# Substitutions in a nanobody against a Bacillaceae DUF2577 protein

The starting design was a 125-residue nanobody (VHH) modelled against a DUF2577 domain-containing protein from Bacillaceae.

Target sequence: MRHVPGEKSDPFSDFAKMIKKTGHNKDVTLAFGIVTKTDPLTVKLDDTGLETSTLVPLGHLLPAYYPAHIIFNDSLGQREASIMIDNELDQNDRVAVIYDDTDNKITGFILDKVEV

Starting nanobody: DVQLVESGGGLVQPGGSLRLSCAASGFTFSSKAMGWFRQAPGKEREFIGAISKRYGVPLYAISERGRFTISRDNSKNTLYLQMNSLRPEDTAVYYCAASKSLNIFTPLEEDIEYWGQGTLVTVSS

The predicted pose of the binder on its target:
Amino acid sequence: MRHVPGEKSDPFSDFAKMIKKTGHNKDVTLAFGIVTKTDPLTVKLDDTGLETSTLVPLGHLLPAYYPAHIIFNDSLGQREASIMIDNELDQNDRVAVIYDDTDNKITGFILDKVEV
Amino acid sequence: DVQLVESGGGLVQPGGSLRLSCAASGFTFSSKAMGWFRQAPGKEREFIGAISKRYGVPLYAISERGRFTISRDNSKNTLYLQMNSLRPEDTAVYYCAASKSLNIFTPLEEDIEYWGQGTLVTVSS
Repeated sequence: MRHVPGEKSDPFSDFAKMIKKTGHNKDVTLAFGIVTKTDPLTVKLDDTGLETSTLVPLGHLLPAYYPAHIIFNDSLGQREASIMIDNELDQNDRVAVIYDDTDNKITGFILDKVEV
Repeated sequence: DVQLVESGGGLVQPGGSLRLSCAASGFTFSSKAMGWFRQAPGKEREFIGAISKRYGVPLYAISERGRFTISRDNSKNTLYLQMNSLRPEDTAVYYCAASKSLNIFTPLEEDIEYWGQGTLVTVSS
């Protein structure tokens, strides 16, 4: 009976194992989906066919207000105003997502709307 | 047919409060940002504020001083304007409005697709 390698401790081998263990990248999936509901915000993933409401939209998909100087065509007059940009997702929007499904839980983000 | 119908206007004393409603039909209310305008006698129509389509995040005109609150109820297809501490200079016809743009609301009348008929608010002792 022959006991084979792994009993020998080598500083460089131990370091290499540590680098491999700590250097493991988390499994993150880039995928596409479609918004099926907006309350709660629900996406059907193209790659799995599963629906999930656990994805968080990135900030530019939320309404935002911008101070603006608005220039009118009929004169060089300007108005100071705030404009609202409202990129909130609607039903049937196609989206790109990034998610992690470790432990059978889908967590991640909705990155943006995409064209089909 | 699209309709925007304002209600809740009337005569109120200075310092009083009034809540306007705008009932919407004929389009998907929850897919549009909505706004309020007013027009005082002899003046141009003035932007009051807007509200985002889903989370109901309000934007008020720079001149607004915190007396007005915009809200919406997408389950009832209704837009609201709560007006407090009313003054005689708030006397106007108040209009709700729906933007042409789905993703942008500006205070430009050219960007408005649908207007309500208006409701008169008179602030007088």

Residues are numbered sequentially along each chain, not by an antibody scheme. The nanobody sat on the target through CDR2 and CDR3. In CDR2, Lys53 and Arg54 formed salt bridges with Asp90 in an acidic target loop, while Leu59 lay across target strand residues Tyr65, Ser82, Ile83 and Met84. In CDR3, Asn103 and Phe105 paired backbone to backbone with target Asp86 and Met84, and Leu108 reached target Ile70 and Phe72.

All structures and binding outcomes here were computed, not measured. Each trial was compared with the template, meaning the best design up to that point.

## 1. Ser52Ile

Ser52Ile in CDR2 made the modelled interaction much weaker. Serine had rested against target Pro63, and the variant could not be placed reliably. A branched side chain may be too bulky for this spot.

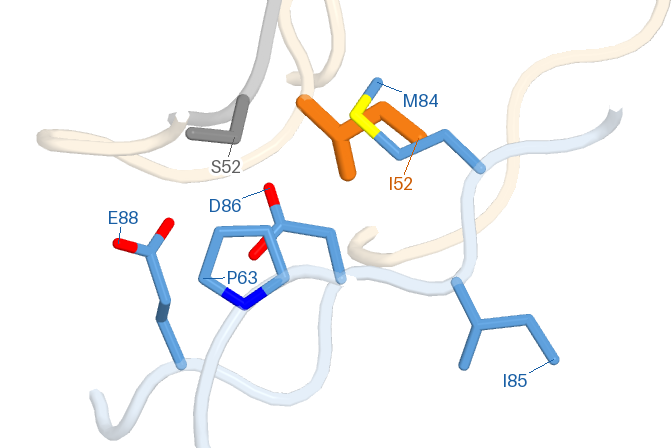
Ser52Ile overlaid on the template pose, with the old side chain gray, the new one orange, and target residues including Pro63 and Met84 blue. The close-ups each come from a single predicted structure, whose polar contacts are dashed; the description keeps to bonds found in a majority of the models.

## 2. Ala50Arg

With Ala50Arg in CDR2, the nanobody was predicted to bind more weakly. Alanine had only grazed target Met84. No dependable pose emerged for arginine, whose length and charge probably suit that nonpolar neighbor poorly.

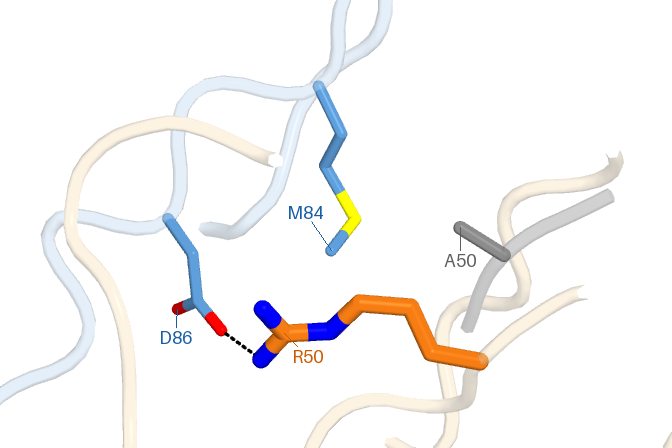
Ala50Arg with target Met84 and Asp86.

## 3. Leu59Tyr

Leu59Tyr in CDR2 left predicted binding essentially unchanged and was not kept. Tyrosine preserved the contacts with target Tyr65 and Ser82 and added a hydrogen bond to Ser82, but gave up packing against Ile83 and Met84. The gain and loss may have cancelled.

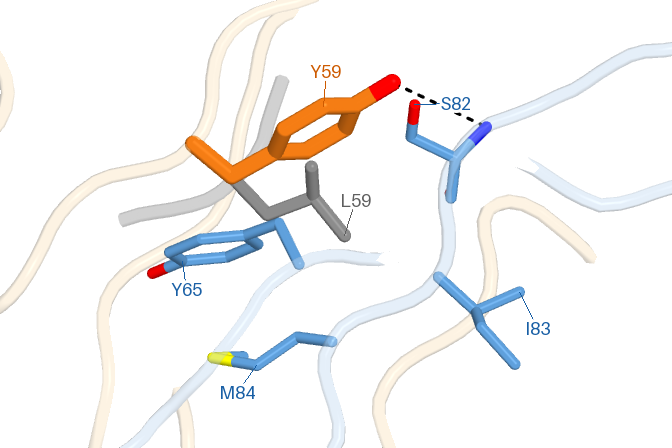
Leu59Tyr with target Tyr65, Ser82, Ile83 and Met84.

## 4. Phe105Gln

The calculation disfavored Phe105Gln in CDR3. Phenylalanine had bonded to target Met84 through its backbone, and the variant's placement was uncertain. Glutamine offers the same backbone groups, so that contact alone does not explain the result.

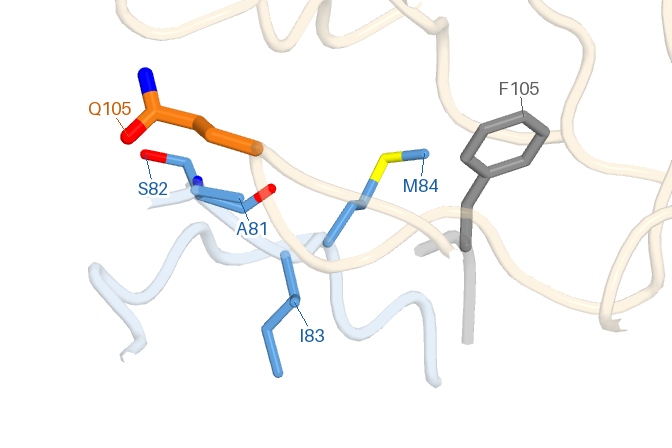
Phe105Gln overlaid on the template pose, beside target Ala81 through Met84.

## 5. Ser52Arg

Ser52Arg was strongly disfavored by the calculation. Replacing the small residue beside target Pro63 again left no trustworthy pose. Isoleucine and arginine differ sharply in chemistry, which suggests that size was their shared problem.

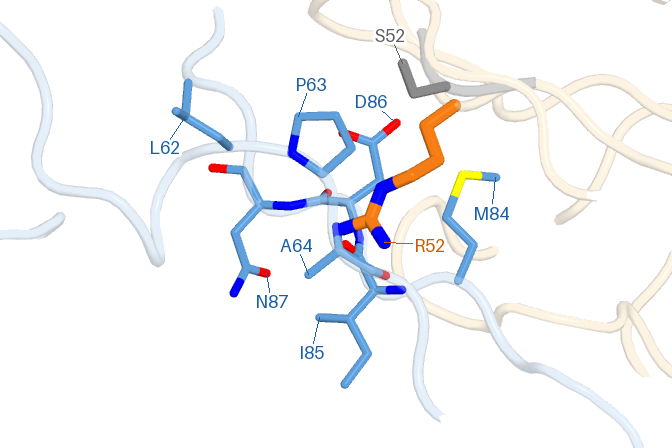
Ser52Arg overlaid on the template pose, near target Pro63, Met84 and Asp86.

## 6. Ala33Ile

Ala33Ile in CDR1 strengthened the modelled interaction and entered the template. Alanine had scarcely reached target Met84 and Asp86, whereas isoleucine packed against Asp86. Filling that gap apparently outweighed losses elsewhere, including the hydrogen bond from the binder's Pro58 backbone to target Tyr65.

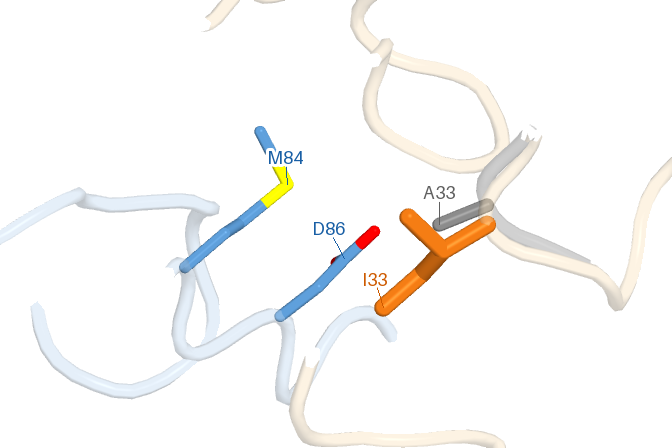
Ala33Ile with target Met84 and Asp86.

## 7. Leu59Tyr

On the Ile33 template, Leu59Tyr was predicted to bind more weakly. Tyrosine again exchanged packing against target Ile83 and Met84 for a hydrogen bond to Ser82, and its backbone bonded to Tyr65. The contacts leave unclear why a previously neutral exchange now carried a cost.

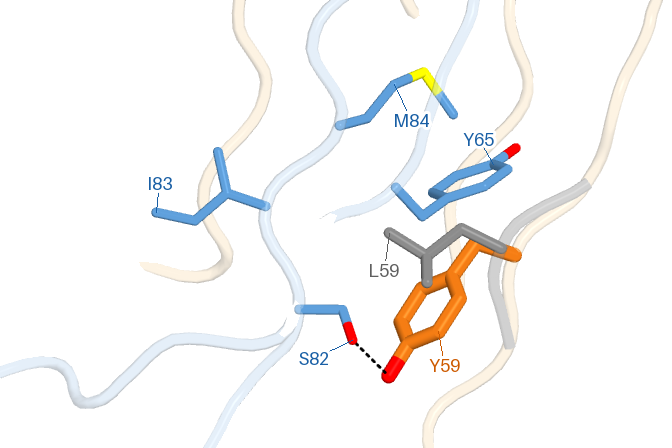
Leu59Tyr beside target Tyr65, Ser82, Ile83 and Met84.

## 8. Ile33Pro/Leu59Tyr

The modelled interaction weakened with Ile33Pro/Leu59Tyr. Proline lay against target Met84 instead of Asp86, and tyrosine made the same exchange as before. Since Leu59Tyr was already disfavored alone, proline's share of the loss was uncertain.

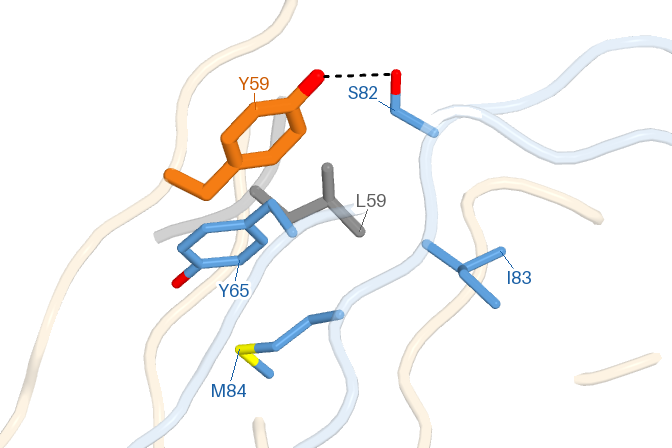
Leu59Tyr from this pair, with target Tyr65 and Ser82 through Met84.

## 9. Ile33Tyr/Leu59Tyr

Ile33Tyr/Leu59Tyr was predicted to bind far more weakly. The complex was too uncertain for its contacts to be read. The drop exceeded that of Leu59Tyr alone, suggesting that an aromatic ring at position 33 overfilled the space beside target Asp86, at least in this pairing.

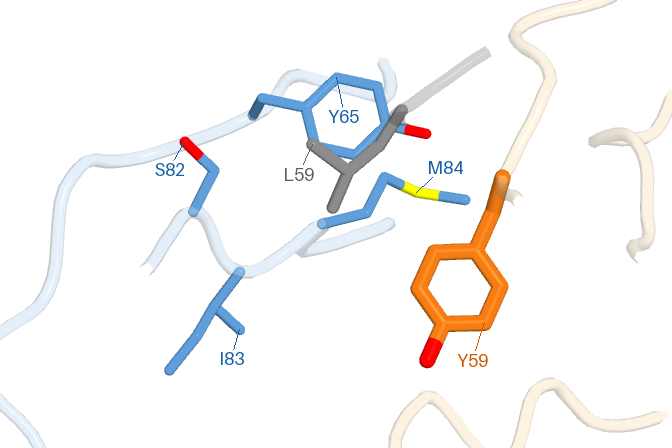
The Leu59Tyr site, with target Tyr65 and Ser82 through Met84.

## 10. Leu102Lys

The calculation favored Leu102Lys in CDR3, and it joined Ile33 in the template. Leucine had merely brushed target Asp86, while lysine formed a salt bridge with Asp90. A long, positive side chain plausibly complements this acidic loop. Binder Ile104 and framework Ile62 also gained packing against target Ile85 and Glu80, respectively.

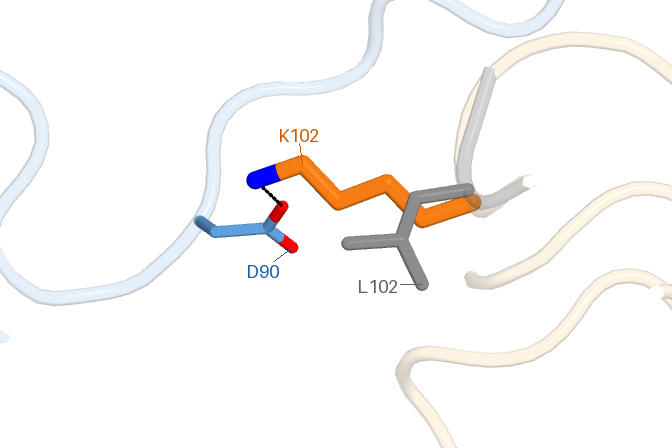
Leu102Lys with target Asp90.

## 11. Ala50Gln

Ala50Gln greatly weakened the modelled interaction. Glutamine pressed against target Met84, but binder Leu59 lost its contacts with target Ile83 and Met84. As may have happened with arginine, a longer side chain here seems to have crowded the existing packing.

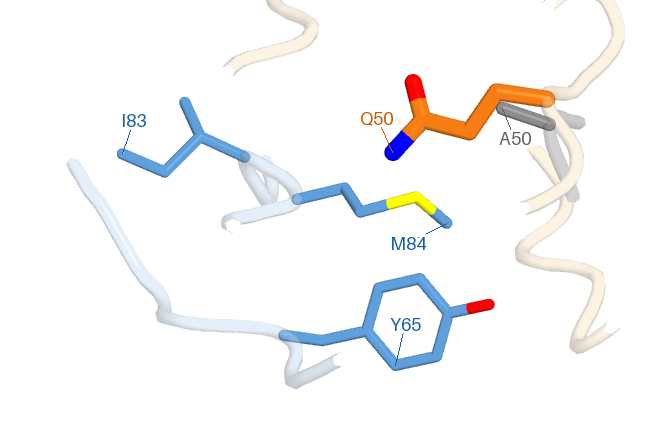
Ala50Gln with target Tyr65, Ile83 and Met84.

## 12. Asn103Phe

Predicted binding was weaker with Asn103Phe in CDR3. Asparagine had held the backbone of target Asp86 through both its own backbone and its side chain. Phenylalanine packed against target Ile85 instead, and binder Lys102 took over the backbone pairing. The ring cannot replace the amide's hydrogen bond, which may account for the loss.

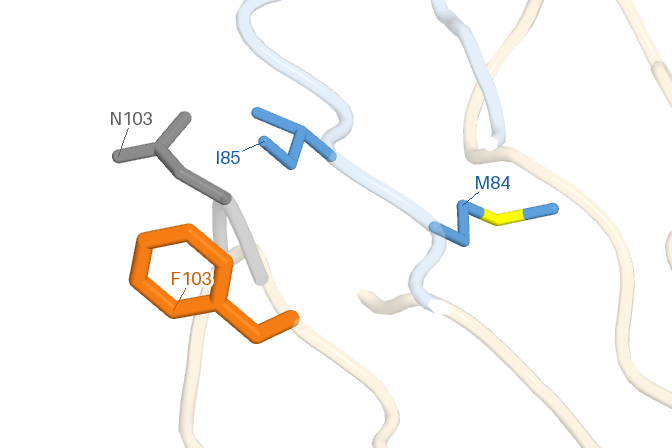
Asn103Phe, with the old binder overlaid on the new pose, beside target Met84 and Ile85.

## 13. Ile33Pro

Ile33Pro alone was disfavored by the calculation. Isoleucine's packing against target Asp86 gave way to glancing contact with Met84 and Asp86, much as with the original alanine. Proline was probably too short to fill the gap.

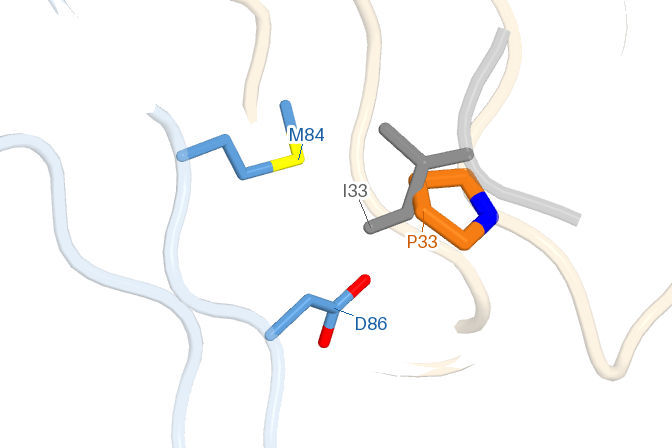
Ile33Pro with target Met84 and Asp86.

## 14. Lys102Pro/Asn103Gly

Together, Lys102Pro/Asn103Gly made the modelled interaction weaker. Proline removed the salt bridge to target Asp90. Glycine retained the backbone pairing with target Asp86 but lacked the side-chain hydrogen bond. Either loss, or altered loop flexibility, could have been responsible.

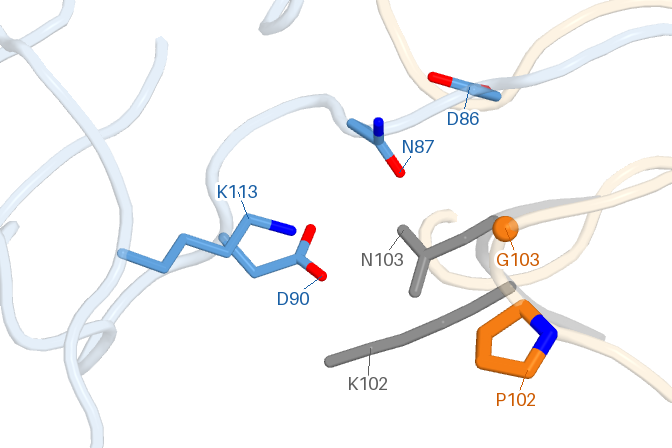
Lys102Pro/Asn103Gly with target Asp86, Asn87, Asp90 and Lys113.

## 15. Leu59Gln

The Leu59Gln variant was predicted to bind more weakly. Like tyrosine, glutamine hydrogen-bonded to target Ser82 and let go of Ile83 and Met84. Binder Arg54 also lost its salt bridge to target Asp90. A polar contact at position 59 appeared at best an even trade for leucine's hydrophobic packing.

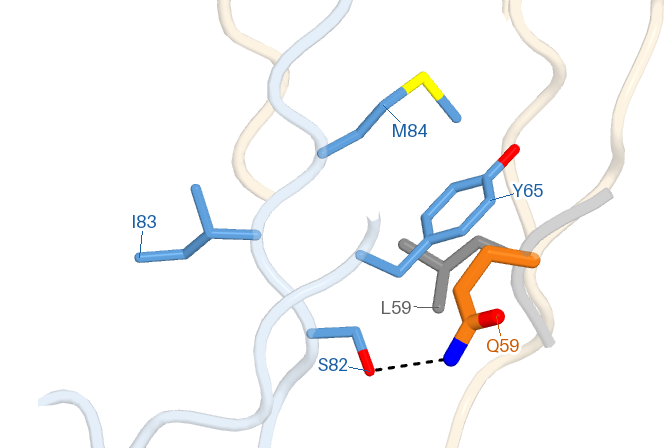
Leu59Gln with target Tyr65, Ser82, Ile83 and Met84.

## 16. Arg54His/Val57Lys

Arg54His/Val57Lys in CDR2 was predicted to bind more tightly, and both substitutions were carried forward. Histidine replaced the salt bridge to target Asp90 with a hydrogen bond, lost one to Thr38 and added packing against Glu88. Lysine kept valine's packing against target Pro63 and Tyr65, while its amine bonded to the Pro63 backbone and its own backbone to Tyr65. Neither substitution was tested alone, so the gain belongs to the pair.

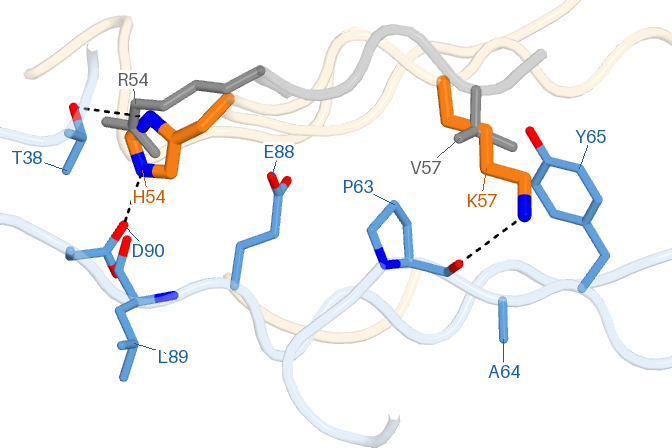
Arg54His/Val57Lys with target Thr38, Pro63, Tyr65, Glu88 and Asp90.

## 17. Lys53Arg

The calculation disfavored Lys53Arg in CDR2. Arginine kept lysine's hydrogen bonds and its salt bridge to target Asp90, and added a bridge to Asp86. These contacts do not explain the decline, although farther away binder Pro107 lost touch with target Ile70.

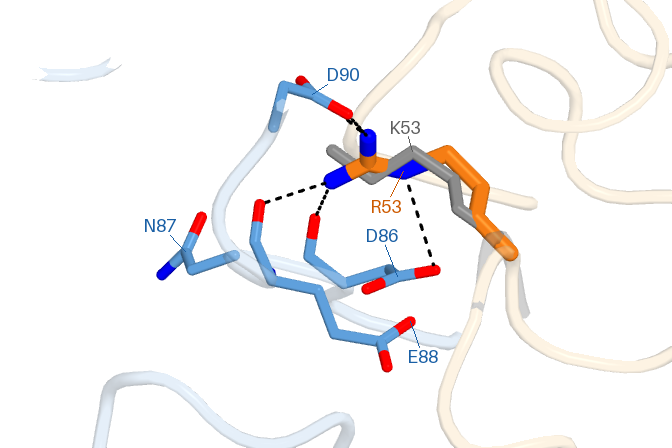
Lys53Arg with target Asp86, Asn87, Glu88 and Asp90.

## 18. Phe105Val/Pro107Ser

With Phe105Val/Pro107Ser in CDR3, the modelled interaction became much weaker. Valine preserved the backbone pairing with target Met84. Serine bonded to the backbone of target Ser82 but abandoned proline's packing against Ile70 and Phe72. Lost hydrophobic contact or a changed loop shape could explain this, though the two substitutions were not separated.

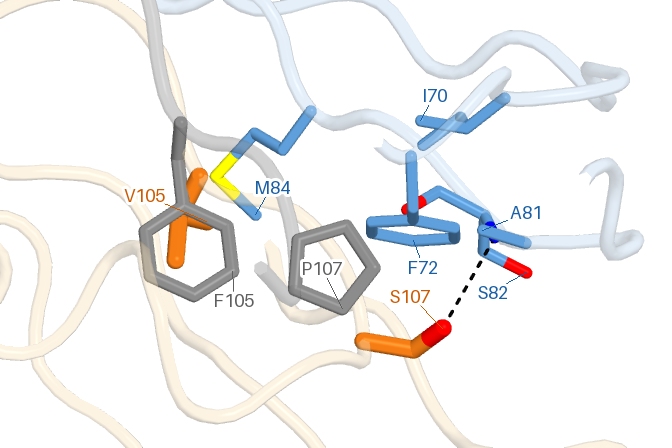
Phe105Val/Pro107Ser with target Ile70, Phe72, Ser82 and Met84.

## The best design and what the target wants

The best design came from trial 16 and carried Ala33Ile/Arg54His/Val57Lys/Leu102Lys. It was predicted to bind far more tightly than the start, with moderate confidence in the modelled interface.

Final nanobody: DVQLVESGGGLVQPGGSLRLSCAASGFTFSSKIMGWFRQAPGKEREFIGAISKHYGKPLYAISERGRFTISRDNSKNTLYLQMNSLRPEDTAVYYCAASKSKNIFTPLEEDIEYWGQGTLVTVSS

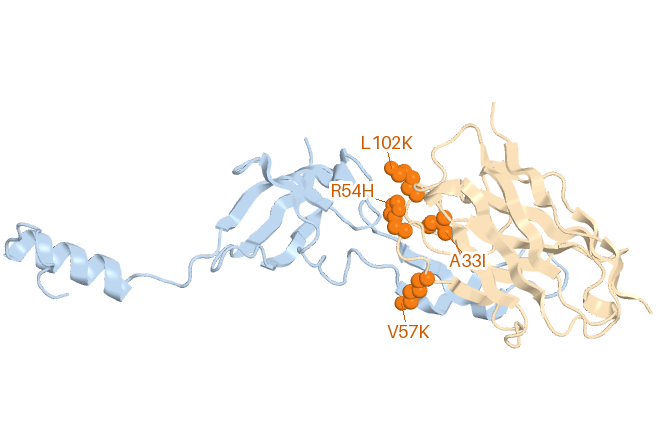
The final complex, with the target pale blue, the binder pale orange and side chains that differ from the start as orange spheres.

The predictions favored a binder that paired its CDR3 backbone with the target strand at Met84 and Asp86 and covered the nearby hydrophobic surface. Asn103 and Phe105 supplied the pairing, Leu59 covered target Tyr65, Ile83 and Met84, and Pro107 and Leu108 covered target Ile70 and Phe72. Position 33 did best with a medium-sized aliphatic side chain, isoleucine.

Near the acidic target loop, the calculation preferred lysine at binder positions 53 and 102, although the Lys102 salt bridge was not seen in the final model. It also favored His54 and Lys57 as a pair, both offering side-chain hydrogen bonds to the target backbone.

The predictions argued against enlarging binder Ala50 or Ser52, placing proline or probably tyrosine at 33, removing the Asn103 amide, or replacing Phe105 with glutamine. They also gave no support to trading hydrophobic packing for a hydrogen bond to target Ser82.